The target is the small ribosomal subunit protein uS19c from Crucihimalaya wallichii.

Target sequence: MTRSLKKNPFVAKHLLRKIEKLNTKAEKEIIITWSRASTIIPTMIGHTIAIHNGREHLPVYIIDLMVGHKLGEFSPTINFRGHAKNDNRSRR

Starting binder: DEEEERRELIDDMKDFYDWAREHLGDDSEALRELLAFIEEVENNDDYSPVDIQKKFDELADEIFEEIQ

The two are predicted to dock like this:
Amino acid sequence: MTRSLKKNPFVAKHLLRKIEKLNTKAEKEIIITWSRASTIIPTMIGHTIAIHNGREHLPVYIIDLMVGHKLGEFSPTINFRGHAKNDNRSRR
Amino acid sequence: DEEEERRELIDDMKDFYDWAREHLGDDSEALRELLAFIEEVENNDDYSPVDIQKKFDELADEIFEEIQ
């Protein structure tokens, strides 16, 4: 049973093909992708996926707890992002 | 290669558009903006992969929120 996985999650086709190809060969190699919107699915567990964050591809090892989350959640962008709250002690 | 990265992002946006339309139908402004951006990127080589990714991330976030 897959946790938090919705019916028909989004997975980019090129990413799915890469994963299925590696699973068929029983190989583990780093998969490079820009597809931050793709959902982590069970066939990805045990692979390392390098996800672009705006500057570089950050490698992320996929574990069971990540299924149902988007790849981009684990490769935070380096863009400026406004804050809803800001205080003077951001550093200490 | 930058051209291959641009192509990957364009394909991702098209896949995402098709997926999102099944959830939102044709009345979503965010979905129309995504389609317009896809067409703009296809017709304009001035967009770098980084520029495309930034805009796609923003549009995808809006669309995911609308679905939820």

None of these binders has been made or assayed, so every structure and outcome here is computed.

If you make Asp57Glu in the starting binder, our first parent, predicted binding stays put. Asp57, on the binder's third helix, forms a salt bridge with target Arg36. Glutamate keeps that bridge and also rests against the arginine, so the site seems to accept a carboxylate at either length. The swap is not carried forward.

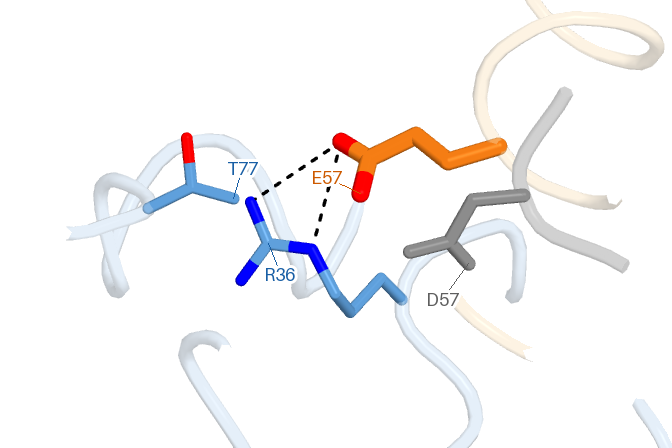
Asp57Glu beside target Arg36 and Thr77, with the old side chain in gray, the new one in orange and target residues in blue. Each close-up shows one of several predicted models, with close polar atoms joined by dashes; the text follows the consensus of the predictions, so the two can differ.

Predicted affinity after Val50Asp stands far below that of the parent. Val50, also on the third helix, only grazes target Trp34, His52 and Gly54, yet with aspartate there the binder can no longer be placed reliably. A likely reason is that the carboxylate would have to shed water at the interface with no positive partner to repay the cost. Valine stays.

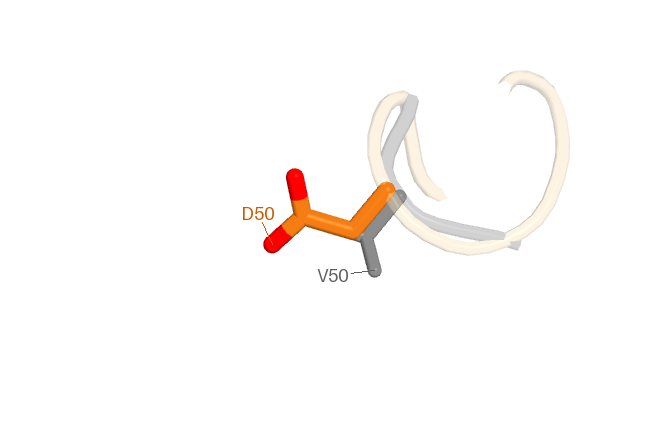
Val50Asp, with the parent superimposed on the new pose and no target residue near enough to draw.

Here Trp19Tyr is examined, and modelled binding is essentially unaffected. On the first helix, Trp19 hydrogen-bonds to the backbone of target Asn8 and lies against Pro9 and Phe10 in the same loop. Tyrosine, another aromatic ring bearing a donor, does all of this and leans on Asn8 too. The parent is unchanged.

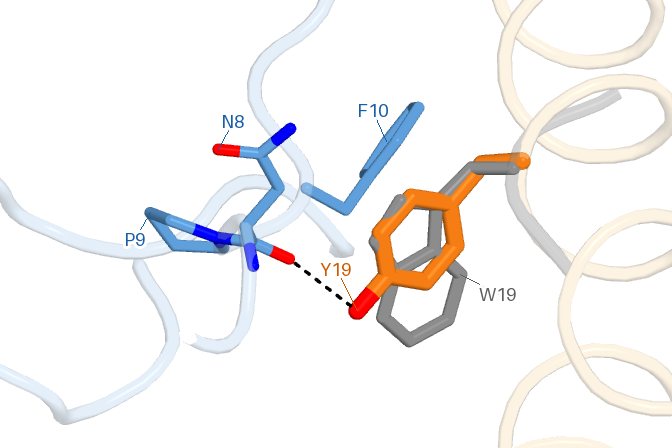
Trp19Tyr with target Asn8, Pro9 and Phe10.

Make Leu9Ile in the first helix, and computed binding stays about where it was. Either isomer offers a hydrophobic surface to the indole of target Trp34. Nearby, target His14 trades its hydrogen bond with binder Asp12 for one with binder Asp11, to no evident net effect. Leucine is retained.

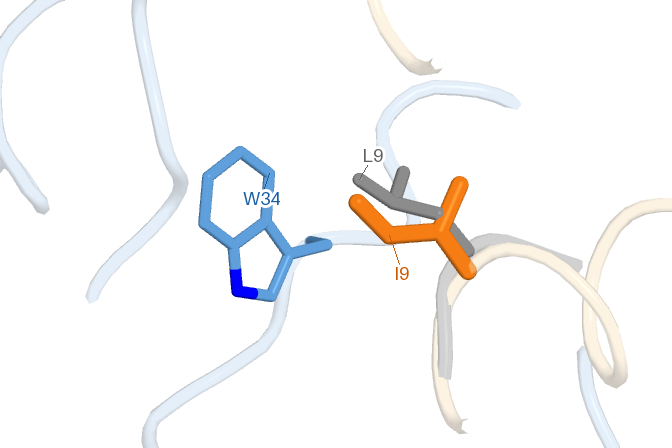
Leu9Ile next to target Trp34.

After Pro49Val, expected affinity stands level with the parent's. Pro49 sits at the start of the third helix against target Trp34, and valine, similarly compact and nonpolar, takes over that contact. Elsewhere the changes are mixed: binder Gln53 gains a hydrogen bond to the Trp34 backbone, while binder Asp15 loses its salt bridge to target Lys13. The parent keeps its proline.

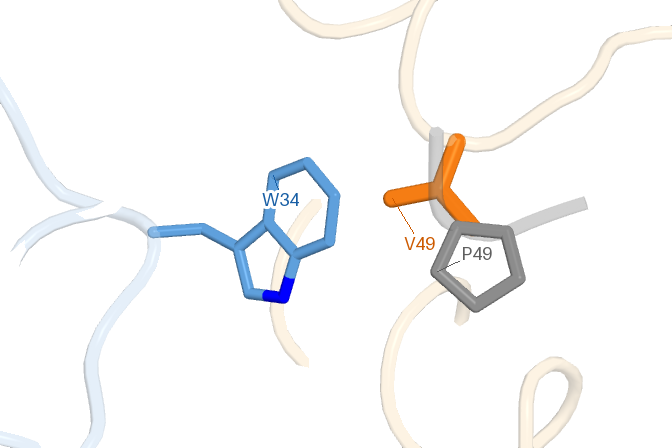
Pro49Val next to target Trp34.

The next design carries Asp15Tyr, which leaves predicted binding much the same. Asp15, in the first helix, touches target Phe10 and holds target Lys13 through a salt bridge and a backbone hydrogen bond. Tyrosine gives up those polar links and lies across target Phe10, Ala12 and Lys13. The broader packing may offset the lost charge pair, but aspartate remains in place.

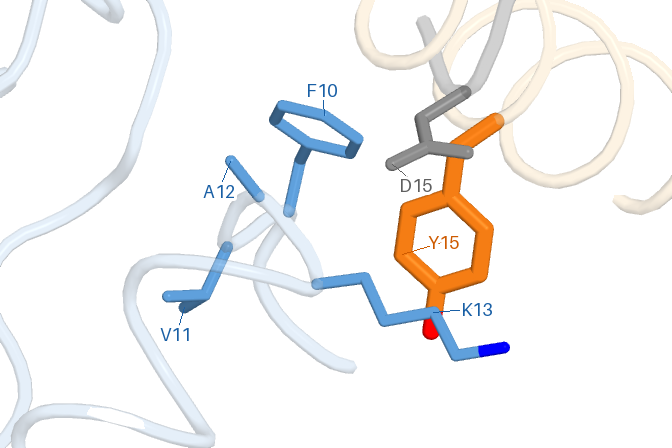
Asp15Tyr with target Phe10, Val11, Ala12 and Lys13.

If you make Asp12His, modelled binding drops steeply. From the first helix, Asp12 hydrogen-bonds to target His14 and tucks against target Ser35. The histidine design has no trustworthy bound arrangement, so its contacts cannot be read. Presumably a bulkier, mostly neutral ring cannot stand in for a short carboxylate at this spot. The swap is dropped.

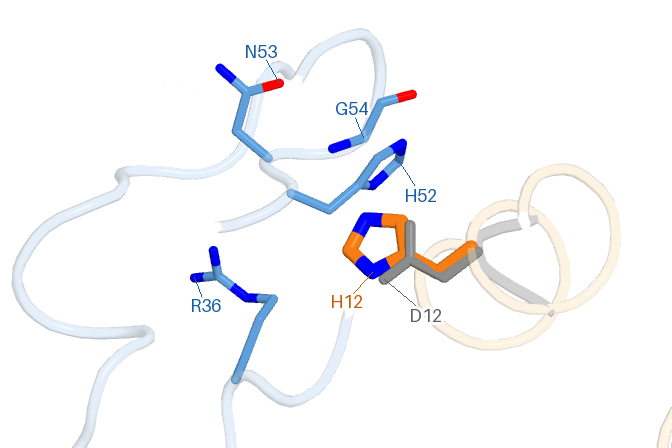
Asp12His, with the parent superimposed on the new pose and target Arg36, His52, Asn53 and Gly54 drawn.

Computed affinity after Lys54Arg stands below the parent's. Lys54, on the third helix, only brushes target Asn79, whereas arginine hydrogen-bonds to it. On the first helix, however, Glu8 stops packing against target His14, and Asp15 loses its packing and backbone hydrogen bond with target Lys13. The new bond may come at the expense of that helix's fit, and the design is set aside.

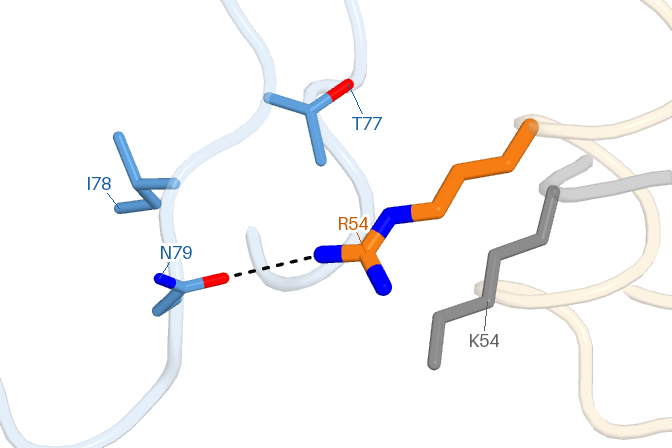
Lys54Arg near target Thr77, Ile78 and Asn79.

Here the swap is Pro49Phe, and predicted binding is diminished by it. Phenylalanine still meets target Trp34, but binder Leu9 and Gln53 both lose their contact with that tryptophan. Since valine is tolerated at this position, the trouble is probably size, with the large ring crowding out its neighbours. Proline stays.

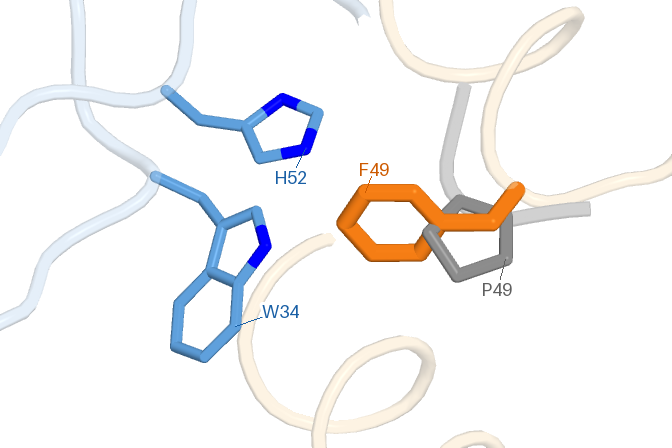
Pro49Phe with target Trp34 and His52.

Make Trp19Tyr, Gln53Met and Lys54Asn together, and expected binding goes up. On the third helix, Gln53 lies against target Trp34 and Arg36 and hydrogen-bonds to target His52. Methionine forfeits the bond, but its flexible, nonpolar chain settles against all of these and target Gly54. Asn54 makes no lasting contact, and Tyr19 holds the target's Asn8 to Phe10 loop as it does alone. Because the tyrosine is neutral by itself, the methionine's packing is a plausible source of the gain, though no design separates it from the other swaps. This design becomes the parent.

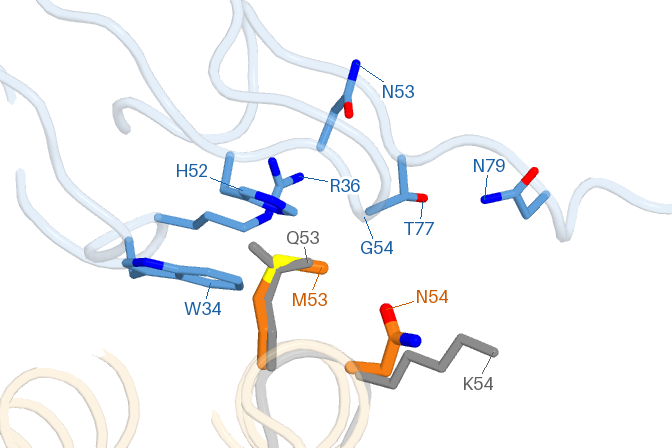
Gln53Met and Lys54Asn among target Trp34, Arg36, His52, Asn53, Gly54, Thr77 and Asn79.

Modelled affinity after Phe16Leu, His23Phe and Met53Phe stands below that of the new parent. In the first helix, Leu16 keeps the contact with target Phe10, and Phe23 reaches target Lys6 where histidine has no regular partner. Phe53 covers the methionine's patch and extends to target Asn53 and Thr77. Meanwhile, binder Val50 comes off target Gly54, and binder Asp57 stops packing against target Arg36. The ring at 53 may be too bulky, but the loss cannot be assigned to any one swap. None is kept.

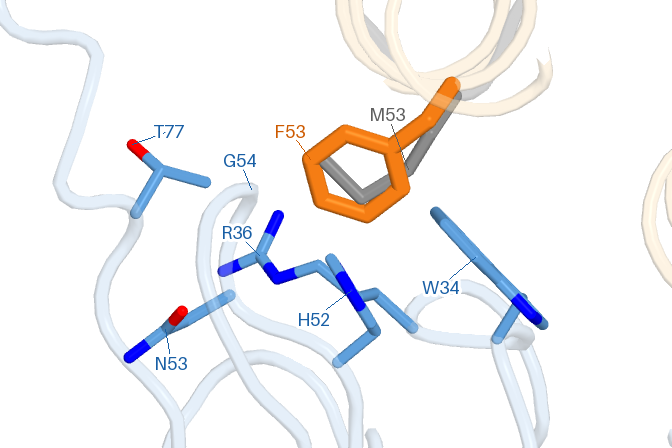
Met53Phe among target Trp34, Arg36, His52, Asn53, Gly54 and Thr77.

Here Phe56Tyr is examined, and computed binding is enhanced by it. Phe56, on the third helix, hardly reaches target Ala37, while tyrosine, longer by a hydroxyl, sits against it in place of binder Phe64. Across the interface, binder Glu8 gains packing with target Trp34, and binder Asp12 both touches and hydrogen-bonds to target His14. The extra reach may help the whole binder seat itself. Tyr56 joins the parent.

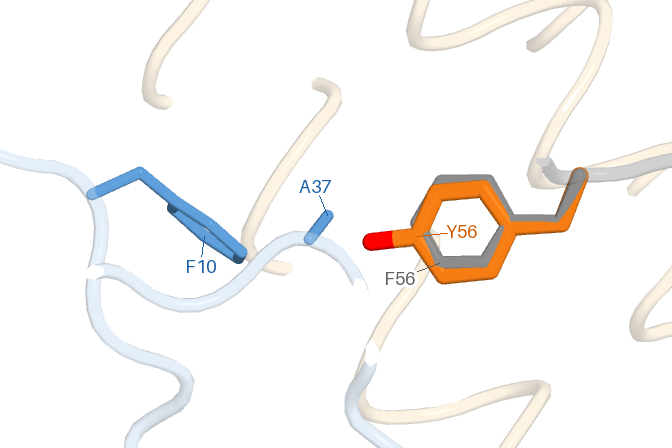
Phe56Tyr with target Phe10 and Ala37.

If you make Glu8His, predicted binding falls a long way. Glu8 ties the first helix to the target through a salt bridge with Lys18, hydrogen bonds to Thr33 and the Trp34 backbone, and packing against His14 and Trp34. Histidine keeps only the Trp34 packing, probably because it lacks the charge and acceptor geometry of a carboxylate. The binder shifts, pulling its Glu5 and Leu9 off that tryptophan and breaking the bond from its Asp12 to target His14. Glutamate is retained.

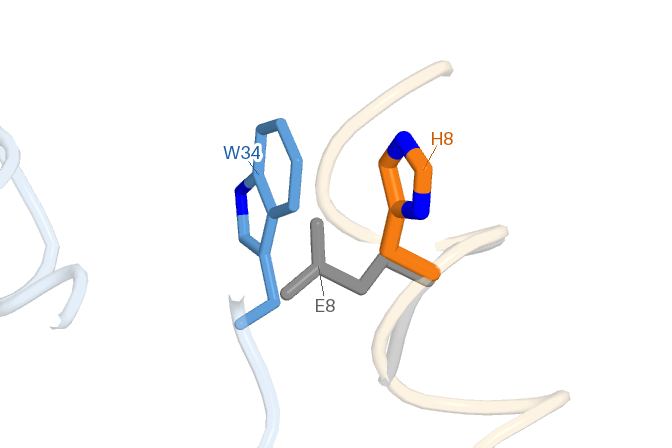
Glu8His beside target Trp34, with the parent superimposed on the new pose.

Expected affinity after Glu5Asp stands slightly above the parent's. Near the start of the first helix, either acid hydrogen-bonds to target Trp34 and rests against it, so the contacts do not explain the small gain. A shorter side chain may simply have less freedom to lose on binding. The swap is carried forward.

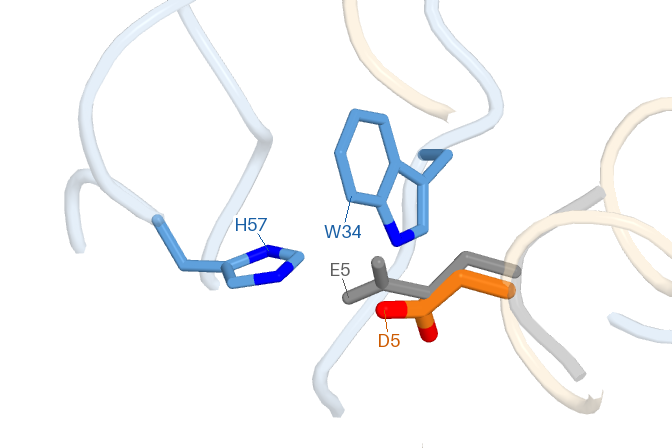
Glu5Asp with target Trp34 and His57.

Here Asp57Glu is examined again, on the updated parent, and modelled binding is essentially unaffected. Both acids lie against target Arg36 and form the salt bridge. Binder Val50 and Asn54 pick up contacts with target Phe80, while binder Asp15 loses its bridge to target Lys13 and binder Met53 leaves target Asn53. These changes appear to cancel, and aspartate stays.

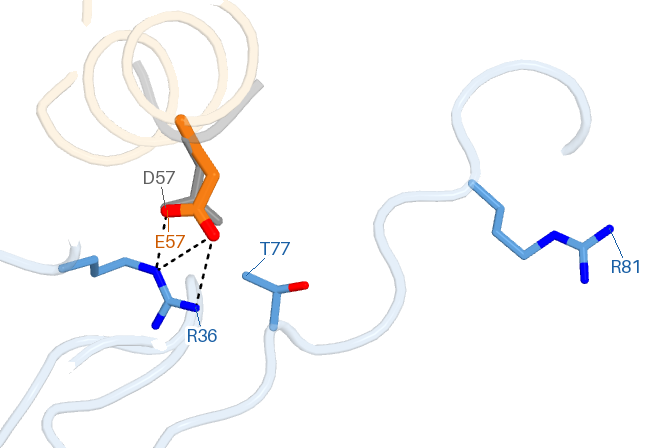
Asp57Glu beside target Arg36, Thr77 and Arg81.

The best design overall carries Glu5Asp, Trp19Tyr, Gln53Met, Lys54Asn and Phe56Tyr. It is predicted to bind far better than the starting binder, and its interface is modelled with confidence.

Final binder: DEEEDRRELIDDMKDFYDYAREHLGDDSEALRELLAFIEEVENNDDYSPVDIMNKYDELADEIFEEIQ

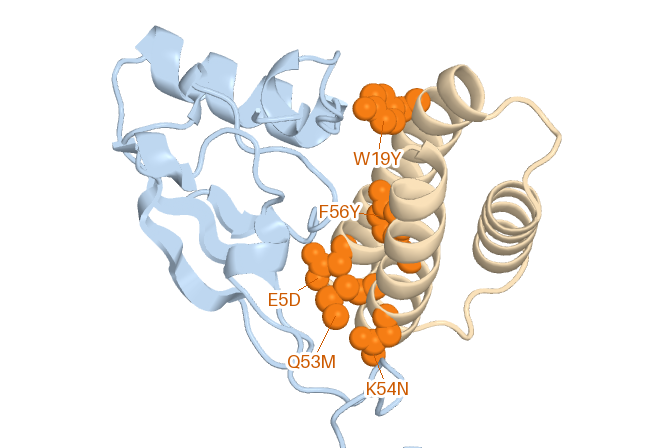
The whole final complex, with the target in pale blue, the binder in pale orange and the side chains that differ from the start as orange spheres.

Taken together, the predictions favor a binder that surrounds target Trp34 with modestly sized nonpolar side chains: leucine or isoleucine at 9, proline or valine at 49, and valine at 50. Methionine at 53 extends this patch toward target Arg36 and His52, although its benefit is seen only alongside other swaps.

They also favor acids facing the target's basic and polar groups. Binder Glu8, reaching target Lys18, Thr33 and Trp34, and binder Asp12, reaching target His14 and Ser35, look especially important, though histidine is the only replacement tried at each. Either acid at 57 serves target Arg36, aspartate has a slight edge at 5, and the acid at 15 can give way to tyrosine.

Aromatic side chains complete the preferred surface. Binder Phe16 meets target Phe10, and tyrosine or tryptophan at 19 covers the same loop. Tyrosine is preferred to phenylalanine at 56, although in the final model it is binder Phe64 that sits against target Ala37. The predictions argue against aspartate at 50, histidine at 8 or 12, a large ring at 49 and arginine at 54, and they suggest judging any added contact by what it costs elsewhere in the interface.